The target is a UrcA family protein from Janthinobacterium.

Target sequence: MKLVLALLLGLPLLAGAQEKLPADVAKYVENAEMCEHFAGEWDDNDKARQREIIQAIDQSCGAAQRQLKRLHVKYARQPAIKKVIAAHANDAVMSFRIQGKRG

Starting nanobody (VHH), numbered sequentially like the target: QVQLQESGGGLVQAGGSLRLSCAASGNIFRIIAMGWYRQAPGKEREFVAGILFNGKTKYADSVKGRFTISRDNAKNTVYLQMNSLKPEDTAVYYCAVFGGLSSDPDDEYEYWGQGTQVTVSS

Every structure and outcome here is a computer prediction of the interface, and none comes from an experiment.

The first candidate, Ile32→Trp in the binder's CDR1, is predicted to perform far worse than the starting design, our current lead. Ile32 packs against a hydrophobic patch made of the target's Ile54, Ile57 and Phe96. With tryptophan, no reliable binding pose emerges, which suggests the large indole ring does not fit there.

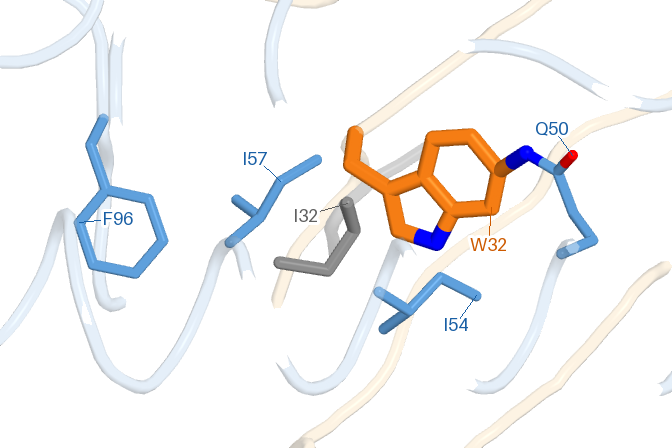
Ile32→Trp near target Ile54, Ile57 and Phe96, with the old side chain gray, the new one orange and target residues blue. Throughout, dashed lines are the polar contacts of just the one model drawn; some don't hold up in repeat predictions, and the text doesn't count them.

It seems that Glu110→Phe, in CDR3, is strongly unfavorable to predicted binding. The glutamate forms a salt bridge with the target's Lys47. Phenylalanine has no charge to offer that lysine, a plausible reason why the complex can no longer be modelled with confidence.

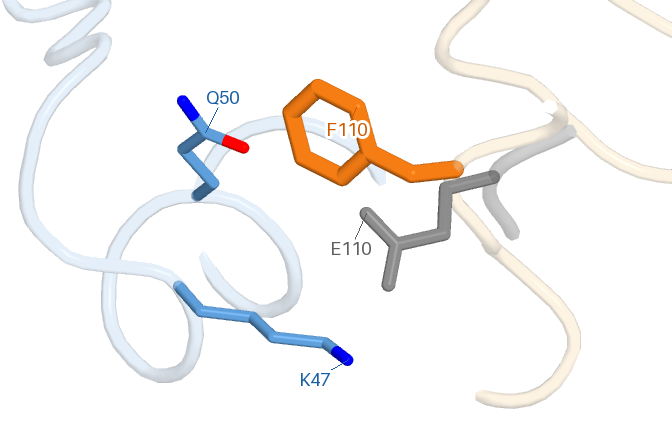
Glu110→Phe overlaid on the earlier design's pose, near target Lys47 and Gln50.

For Gly100→Tyr, also in CDR3, the computed call is far worse. The glycine makes no consistent contact with the target, yet replacing it leaves the pose uncertain. There may be no room for a side chain, or the loop may need glycine's backbone freedom.

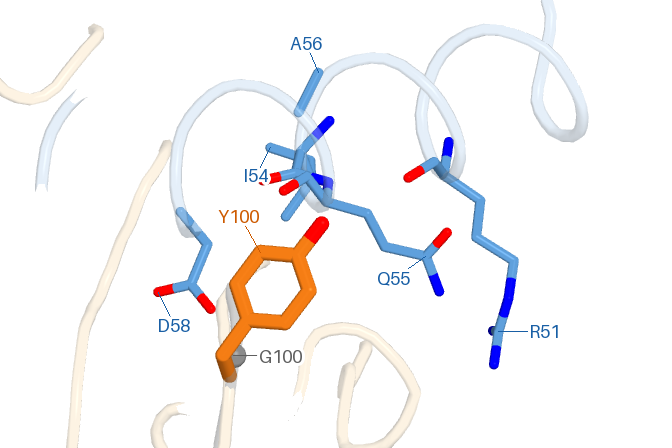
Gly100→Tyr overlaid on the earlier design's pose, near target Ile54, Gln55 and Asp58.

Combining Phe53→Leu in CDR2 with Pro105→Thr in CDR3 gives a candidate predicted to perform on par with the current lead, which stays. Phe53 lies against the target's Ala39, Ile57, Ala92, Ser95 and Phe96, and leucine keeps all but Ala92. Pro105 has backbone hydrogen bonds to target Arg51 and Gln55, while threonine makes no lasting contact. The pose shifts, with binder Ile32 and Ala33 losing packing as Arg30, Leu52 and Asn54 gain some. These changes may offset each other, and neither mutation can be judged separately.

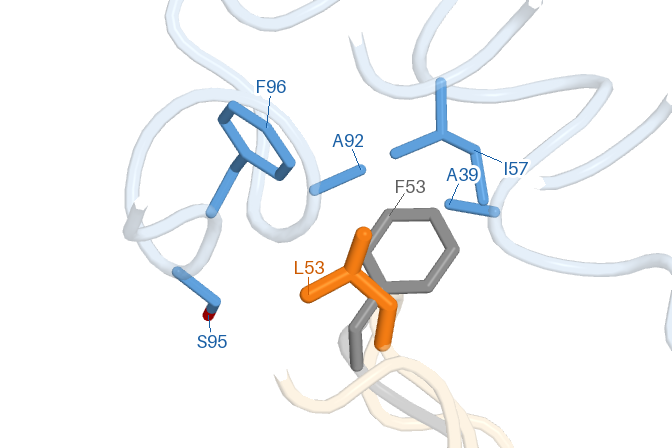
Phe53→Leu near target Ala39, Ile57, Ser95 and Phe96, with the old binder overlaid on the new pose.

Placed in the current lead, Ile32→Lys appears unfavorable to modelled binding. The isoleucine's packing on target Ile54, Ile57 and Phe96 gives way to an unresolved pose. Burying a charge in that greasy patch is probably costly, even with the target's Asp58 nearby.

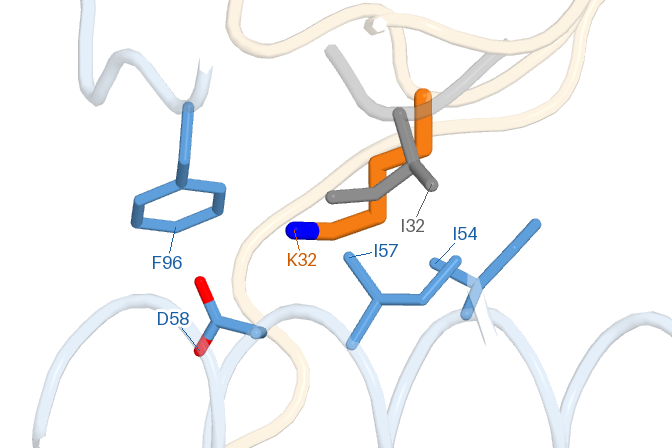
Ile32→Lys near target Ile54, Ile57, Asp58 and Phe96.

Phe29→Tyr, in CDR1, gets a computed call of no real difference, so it is not kept. Phe29 rests on the target's Gly100, whereas tyrosine only grazes Ile98 and Gln99 in the same loop. Elsewhere, binder Ile32 picks up target Asp58, and binder Tyr109 gains packing on target Gln55 but loses its hydrogen bond to the Lys47 backbone.

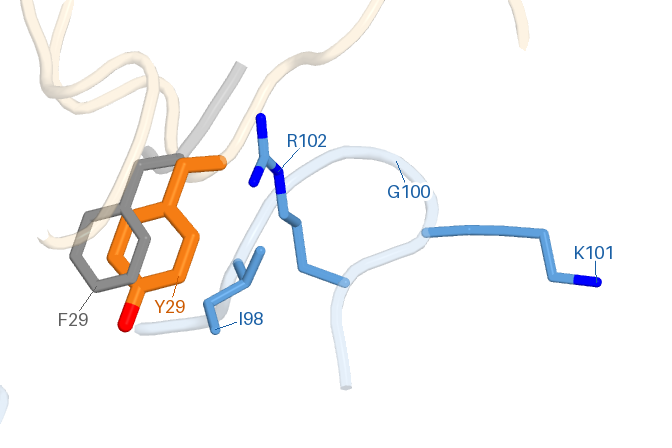
Phe29→Tyr near target Ile98, Gly100, Lys101 and Arg102.

The Phe29→His candidate is predicted to do about as well as the current lead, which is retained. Histidine trades packing on target Gly100 for light contact with Ile98, Gln99, Gly100 and Arg102. Binder Tyr37 gains a hydrogen bond to target Gln50, while Tyr109 again loses its backbone bond. This position seems to tolerate rings of differing polarity.

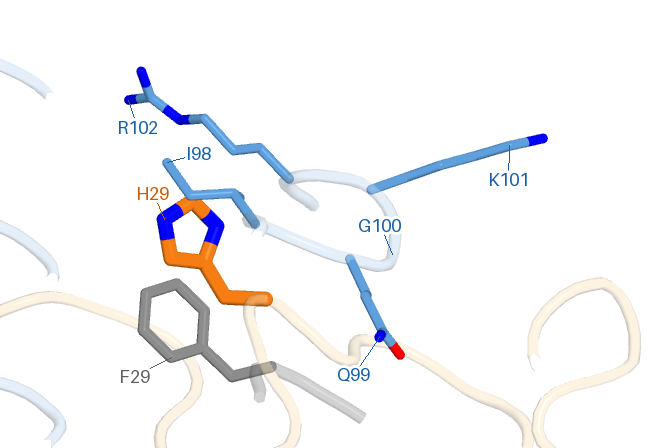
Phe29→His near target Ile98, Gln99, Gly100 and Arg102.

Glu110→Trp looks very unfavorable to predicted binding. The salt bridge to target Lys47 is removed, and no dependable pose is found. An aromatic ring can sometimes pair with a lysine, but neither ring tried here appears to substitute for the negative charge.

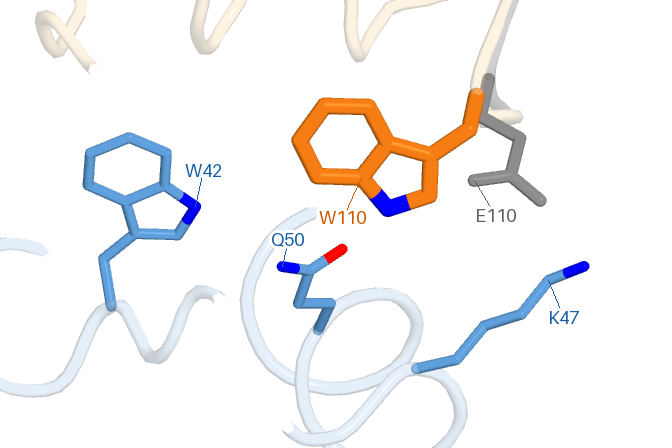
Glu110→Trp overlaid on the earlier design's pose, near target Trp42, Lys47 and Gln50.

For Gly99→Val in CDR3, the computed call is better, and this candidate becomes the current lead. Both residues only brush the target's Ile54, so direct contact does not explain the gain. Binder Leu101 now packs against target Gln55, while Tyr109 loses its bond to the Lys47 backbone. Valine restricts the backbone much more than glycine does and may help hold the loop in a useful shape.

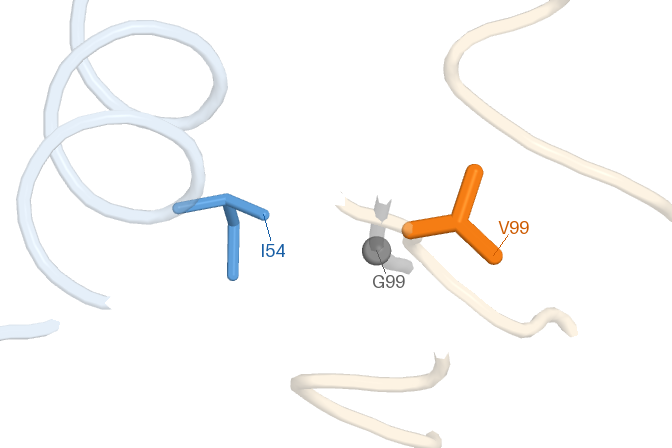
Gly99→Val beside target Ile54.

The Ile32→Phe candidate is predicted to perform far worse than the current lead. Ile32 here sits against target Ile54, Ile57, Asp58 and Phe96, and phenylalanine yields no trustworthy pose. Being hydrophobic is apparently not enough, since a flat, wider ring may not fit where the branched chain does.

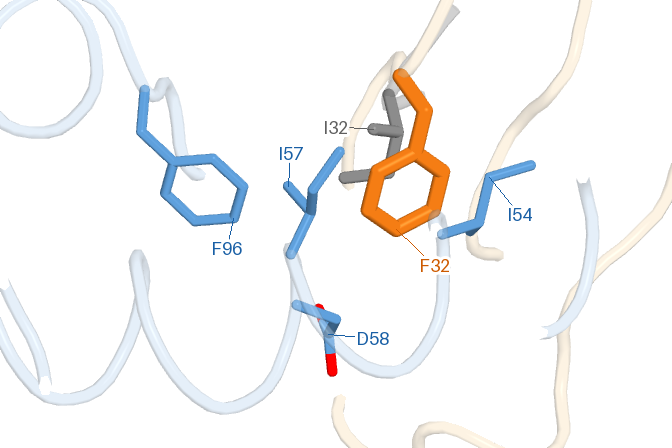
Ile32→Phe near target Ile54, Ile57, Asp58 and Phe96.

It seems that Gly50→Ser, in CDR2, is favorable to predicted binding, and it is carried forward. Glycine makes only faint contact with the target's Trp42, whereas serine hydrogen-bonds to target Asp44. Binder Ile32 also gains packing on Trp42. A hydroxyl is a natural donor for a carboxylate, and serine likely supplies one without crowding the site.

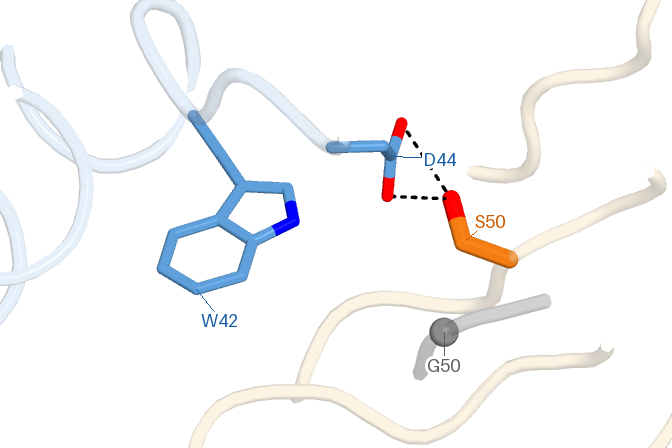
Gly50→Ser near target Trp42 and Asp44.

For Tyr109→Phe together with Glu110→Asp, both in CDR3, the computed call is better, making this the current lead. Tyr109 packs on target Ile54 and had regained its hydrogen bond to the Lys47 backbone. Phenylalanine gives up that bond but packs more broadly, against Lys47, Gln50, Arg51 and Ile54. The shorter Asp110 keeps the salt bridge to Lys47 and also packs against it. New salt bridges join binder Glu108 to target Lys47 and binder Lys58 to target Asp44. Closer packing and added charge pairing could both help, but the credit belongs to the mutations jointly.

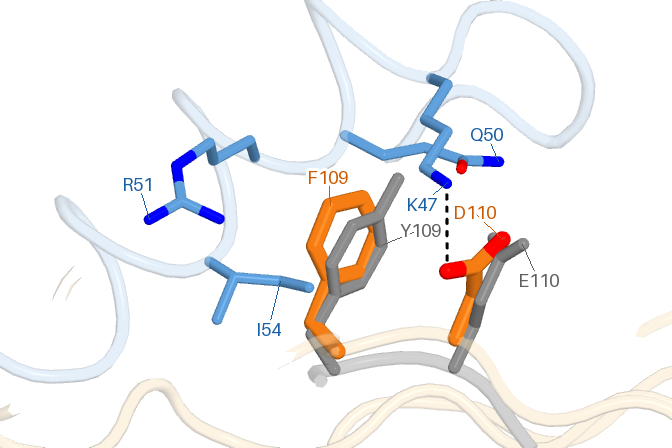
Tyr109→Phe and Glu110→Asp near target Lys47, Gln50, Arg51 and Ile54.

With Gly100→Trp, the binder is predicted to perform far worse than the current lead. Its Gly100 now lies just within reach of target Ile54 and Asp58, and with tryptophan the model cannot settle on a pose. As with tyrosine, the likely problem is bulk where the loop passes the target's helix, or an altered loop shape.

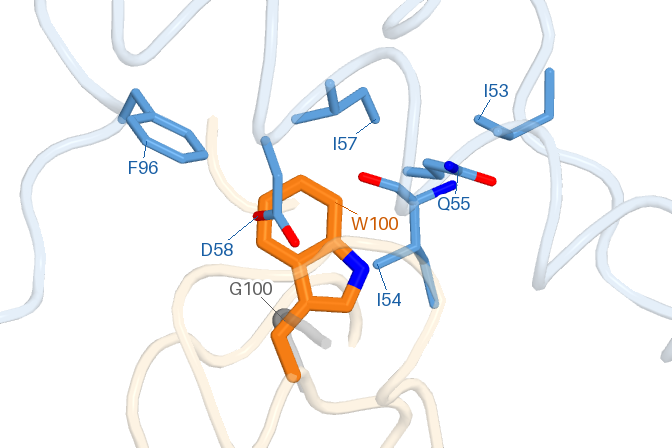
Gly100→Trp overlaid on the earlier design's pose, near target Ile54, Gln55, Ile57 and Asp58.

Ser50→Asp appears strongly unfavorable to modelled binding. Serine's hydrogen bond to target Asp44 is lost, along with any convincing pose. Aspartate replaces a donor with a negative charge facing another negative charge, so repulsion is the likely cause.

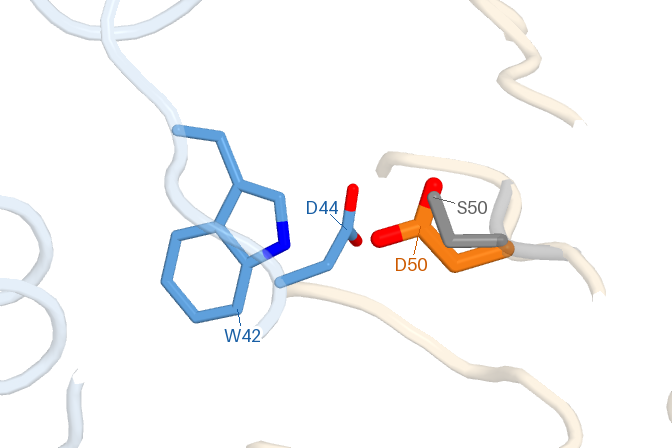
Ser50→Asp overlaid on the earlier design's pose, near target Trp42 and Asp44.

Gly100→Met draws a computed call of far worse. Methionine does pack on target Ile54 and Asp58, which glycine only skims, and binder Phe29, Ile31 and Pro105 gain contacts too. However, the neighboring Leu101 loses its packing on target Ile54 and Gln55 and its backbone hydrogen bond to Asp58. Even a flexible side chain seems to disturb this loop, so new contacts need not mean a better design.

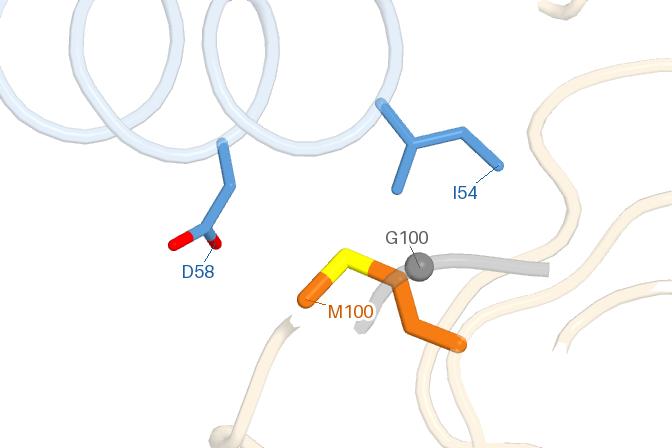
Gly100→Met near target Ile54 and Asp58.

The candidate carrying Phe53→Leu and Asp110→Gly is predicted to perform far worse than the current lead. It shrinks the residue covering target Ala39, Ile57, Ala92, Ser95 and Phe96, removes a salt bridge to Lys47, and has no well-defined pose. Leucine was tolerated in an earlier pairing, while other uncharged replacements at position 110 fared badly. That makes the lost acid the likelier culprit, though this candidate cannot separate the two.

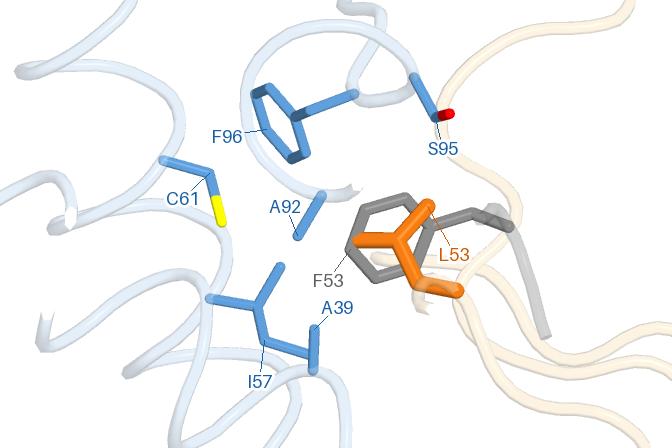
Phe53→Leu near target Ala39, Ile57, Ala92, Ser95 and Phe96.

It seems that Arg30→Ser, in CDR1, is favorable to predicted binding, and it joins the current lead. Arginine's salt bridge with target Asp58 becomes a serine hydrogen bond, and packing on Phe96 remains. Binder Phe29 gains contact with target Ile98, binder Phe53 reaches target Cys61, and framework Asn73 forms a backbone hydrogen bond with target Arg97. The smaller residue may let the surfaces settle together enough to outweigh the lost charge pair.

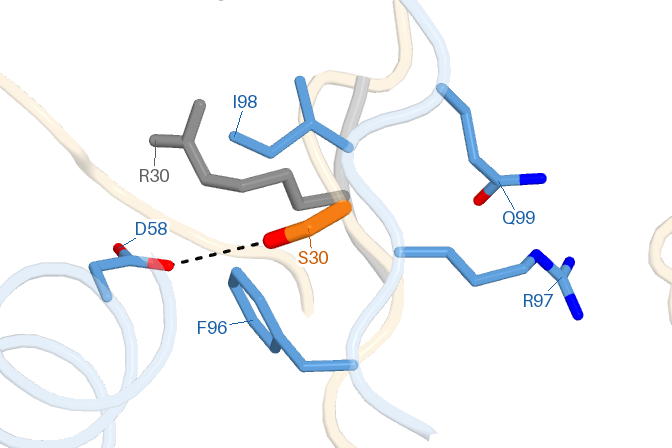
Arg30→Ser near target Asp58, Phe96 and Arg97.

For Phe98→Trp in CDR3, the computed call is far worse. The phenylalanine packs against target Trp42 and Gln50, but tryptophan leaves the binder without a credible placement. The swap preserves aromatic character, so the larger ring probably overfills the space.

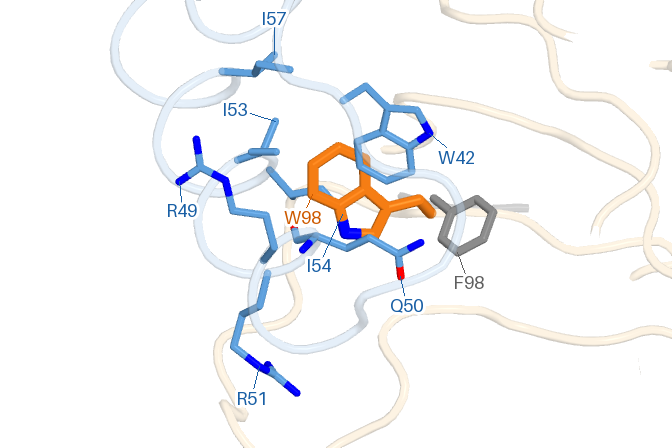
Phe98→Trp overlaid on the earlier design's pose, near target Trp42, Gln50 and Ile54.

The Ile32→Thr candidate is predicted to perform far worse than the current lead. Isoleucine packs on target Trp42, Ile54 and Ile57, whereas threonine gives no clear pose. Threonine is similarly branched but smaller and polar. Taken with tryptophan, lysine and phenylalanine, this suggests that the site needs both the right size and a nonpolar surface.

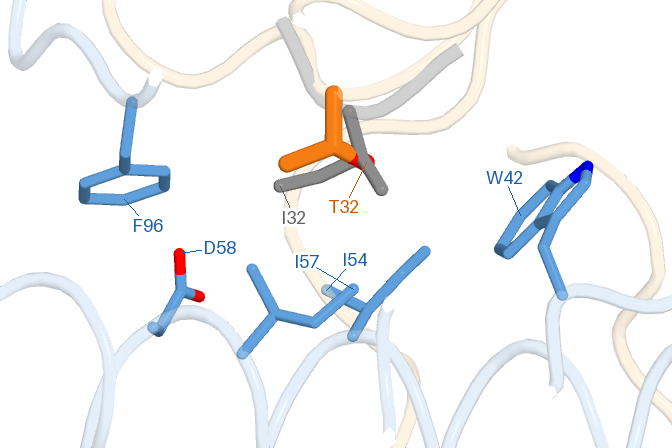
Ile32→Thr near target Trp42, Ile54, Ile57 and Phe96.

The best design overall carries Arg30→Ser, Gly50→Ser, Gly99→Val, Tyr109→Phe and Glu110→Asp. It is predicted to be far better than the starting nanobody, with a confidently modelled interface.

Final sequence: QVQLQESGGGLVQAGGSLRLSCAASGNIFSIIAMGWYRQAPGKEREFVASILFNGKTKYADSVKGRFTISRDNAKNTVYLQMNSLKPEDTAVYYCAVFVGLSSDPDDEFDYWGQGTQVTVSS

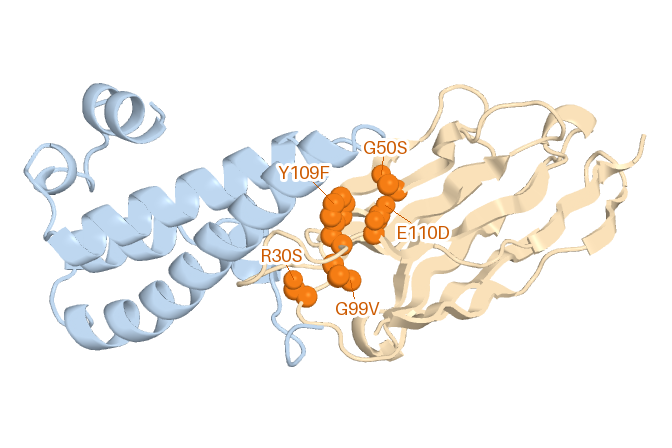
The final complex, with the target pale blue, the binder pale orange and the side chains that differ from the start as orange spheres.

For this target, the predictions favor closely fitted hydrophobic side chains against Trp42, Ile54, Ile57 and Phe96. On the binder, that means isoleucine at 32 and phenylalanine at 98, supported by Phe53 and Phe109. Position 29, facing the target's terminal loop, is more forgiving and accepted tyrosine or histidine earlier on.

Around that core, the predictions favor complementary polar groups. Target Lys47 wants an acid at binder position 110, backed by Glu108. Target Asp44 suits a small hydrogen-bond donor at 50, with binder Lys58 alongside, and target Asp58 pairs better with serine than arginine at 30. Within CDR3, valine is favored at 99 and glycine at 100, probably for the loop shape they allow.

The changes the predictions argue against are larger rings at binder positions 32 and 98, polar or charged residues at 32, bulk at 100, a negative charge at 50, and loss of the acid at 110.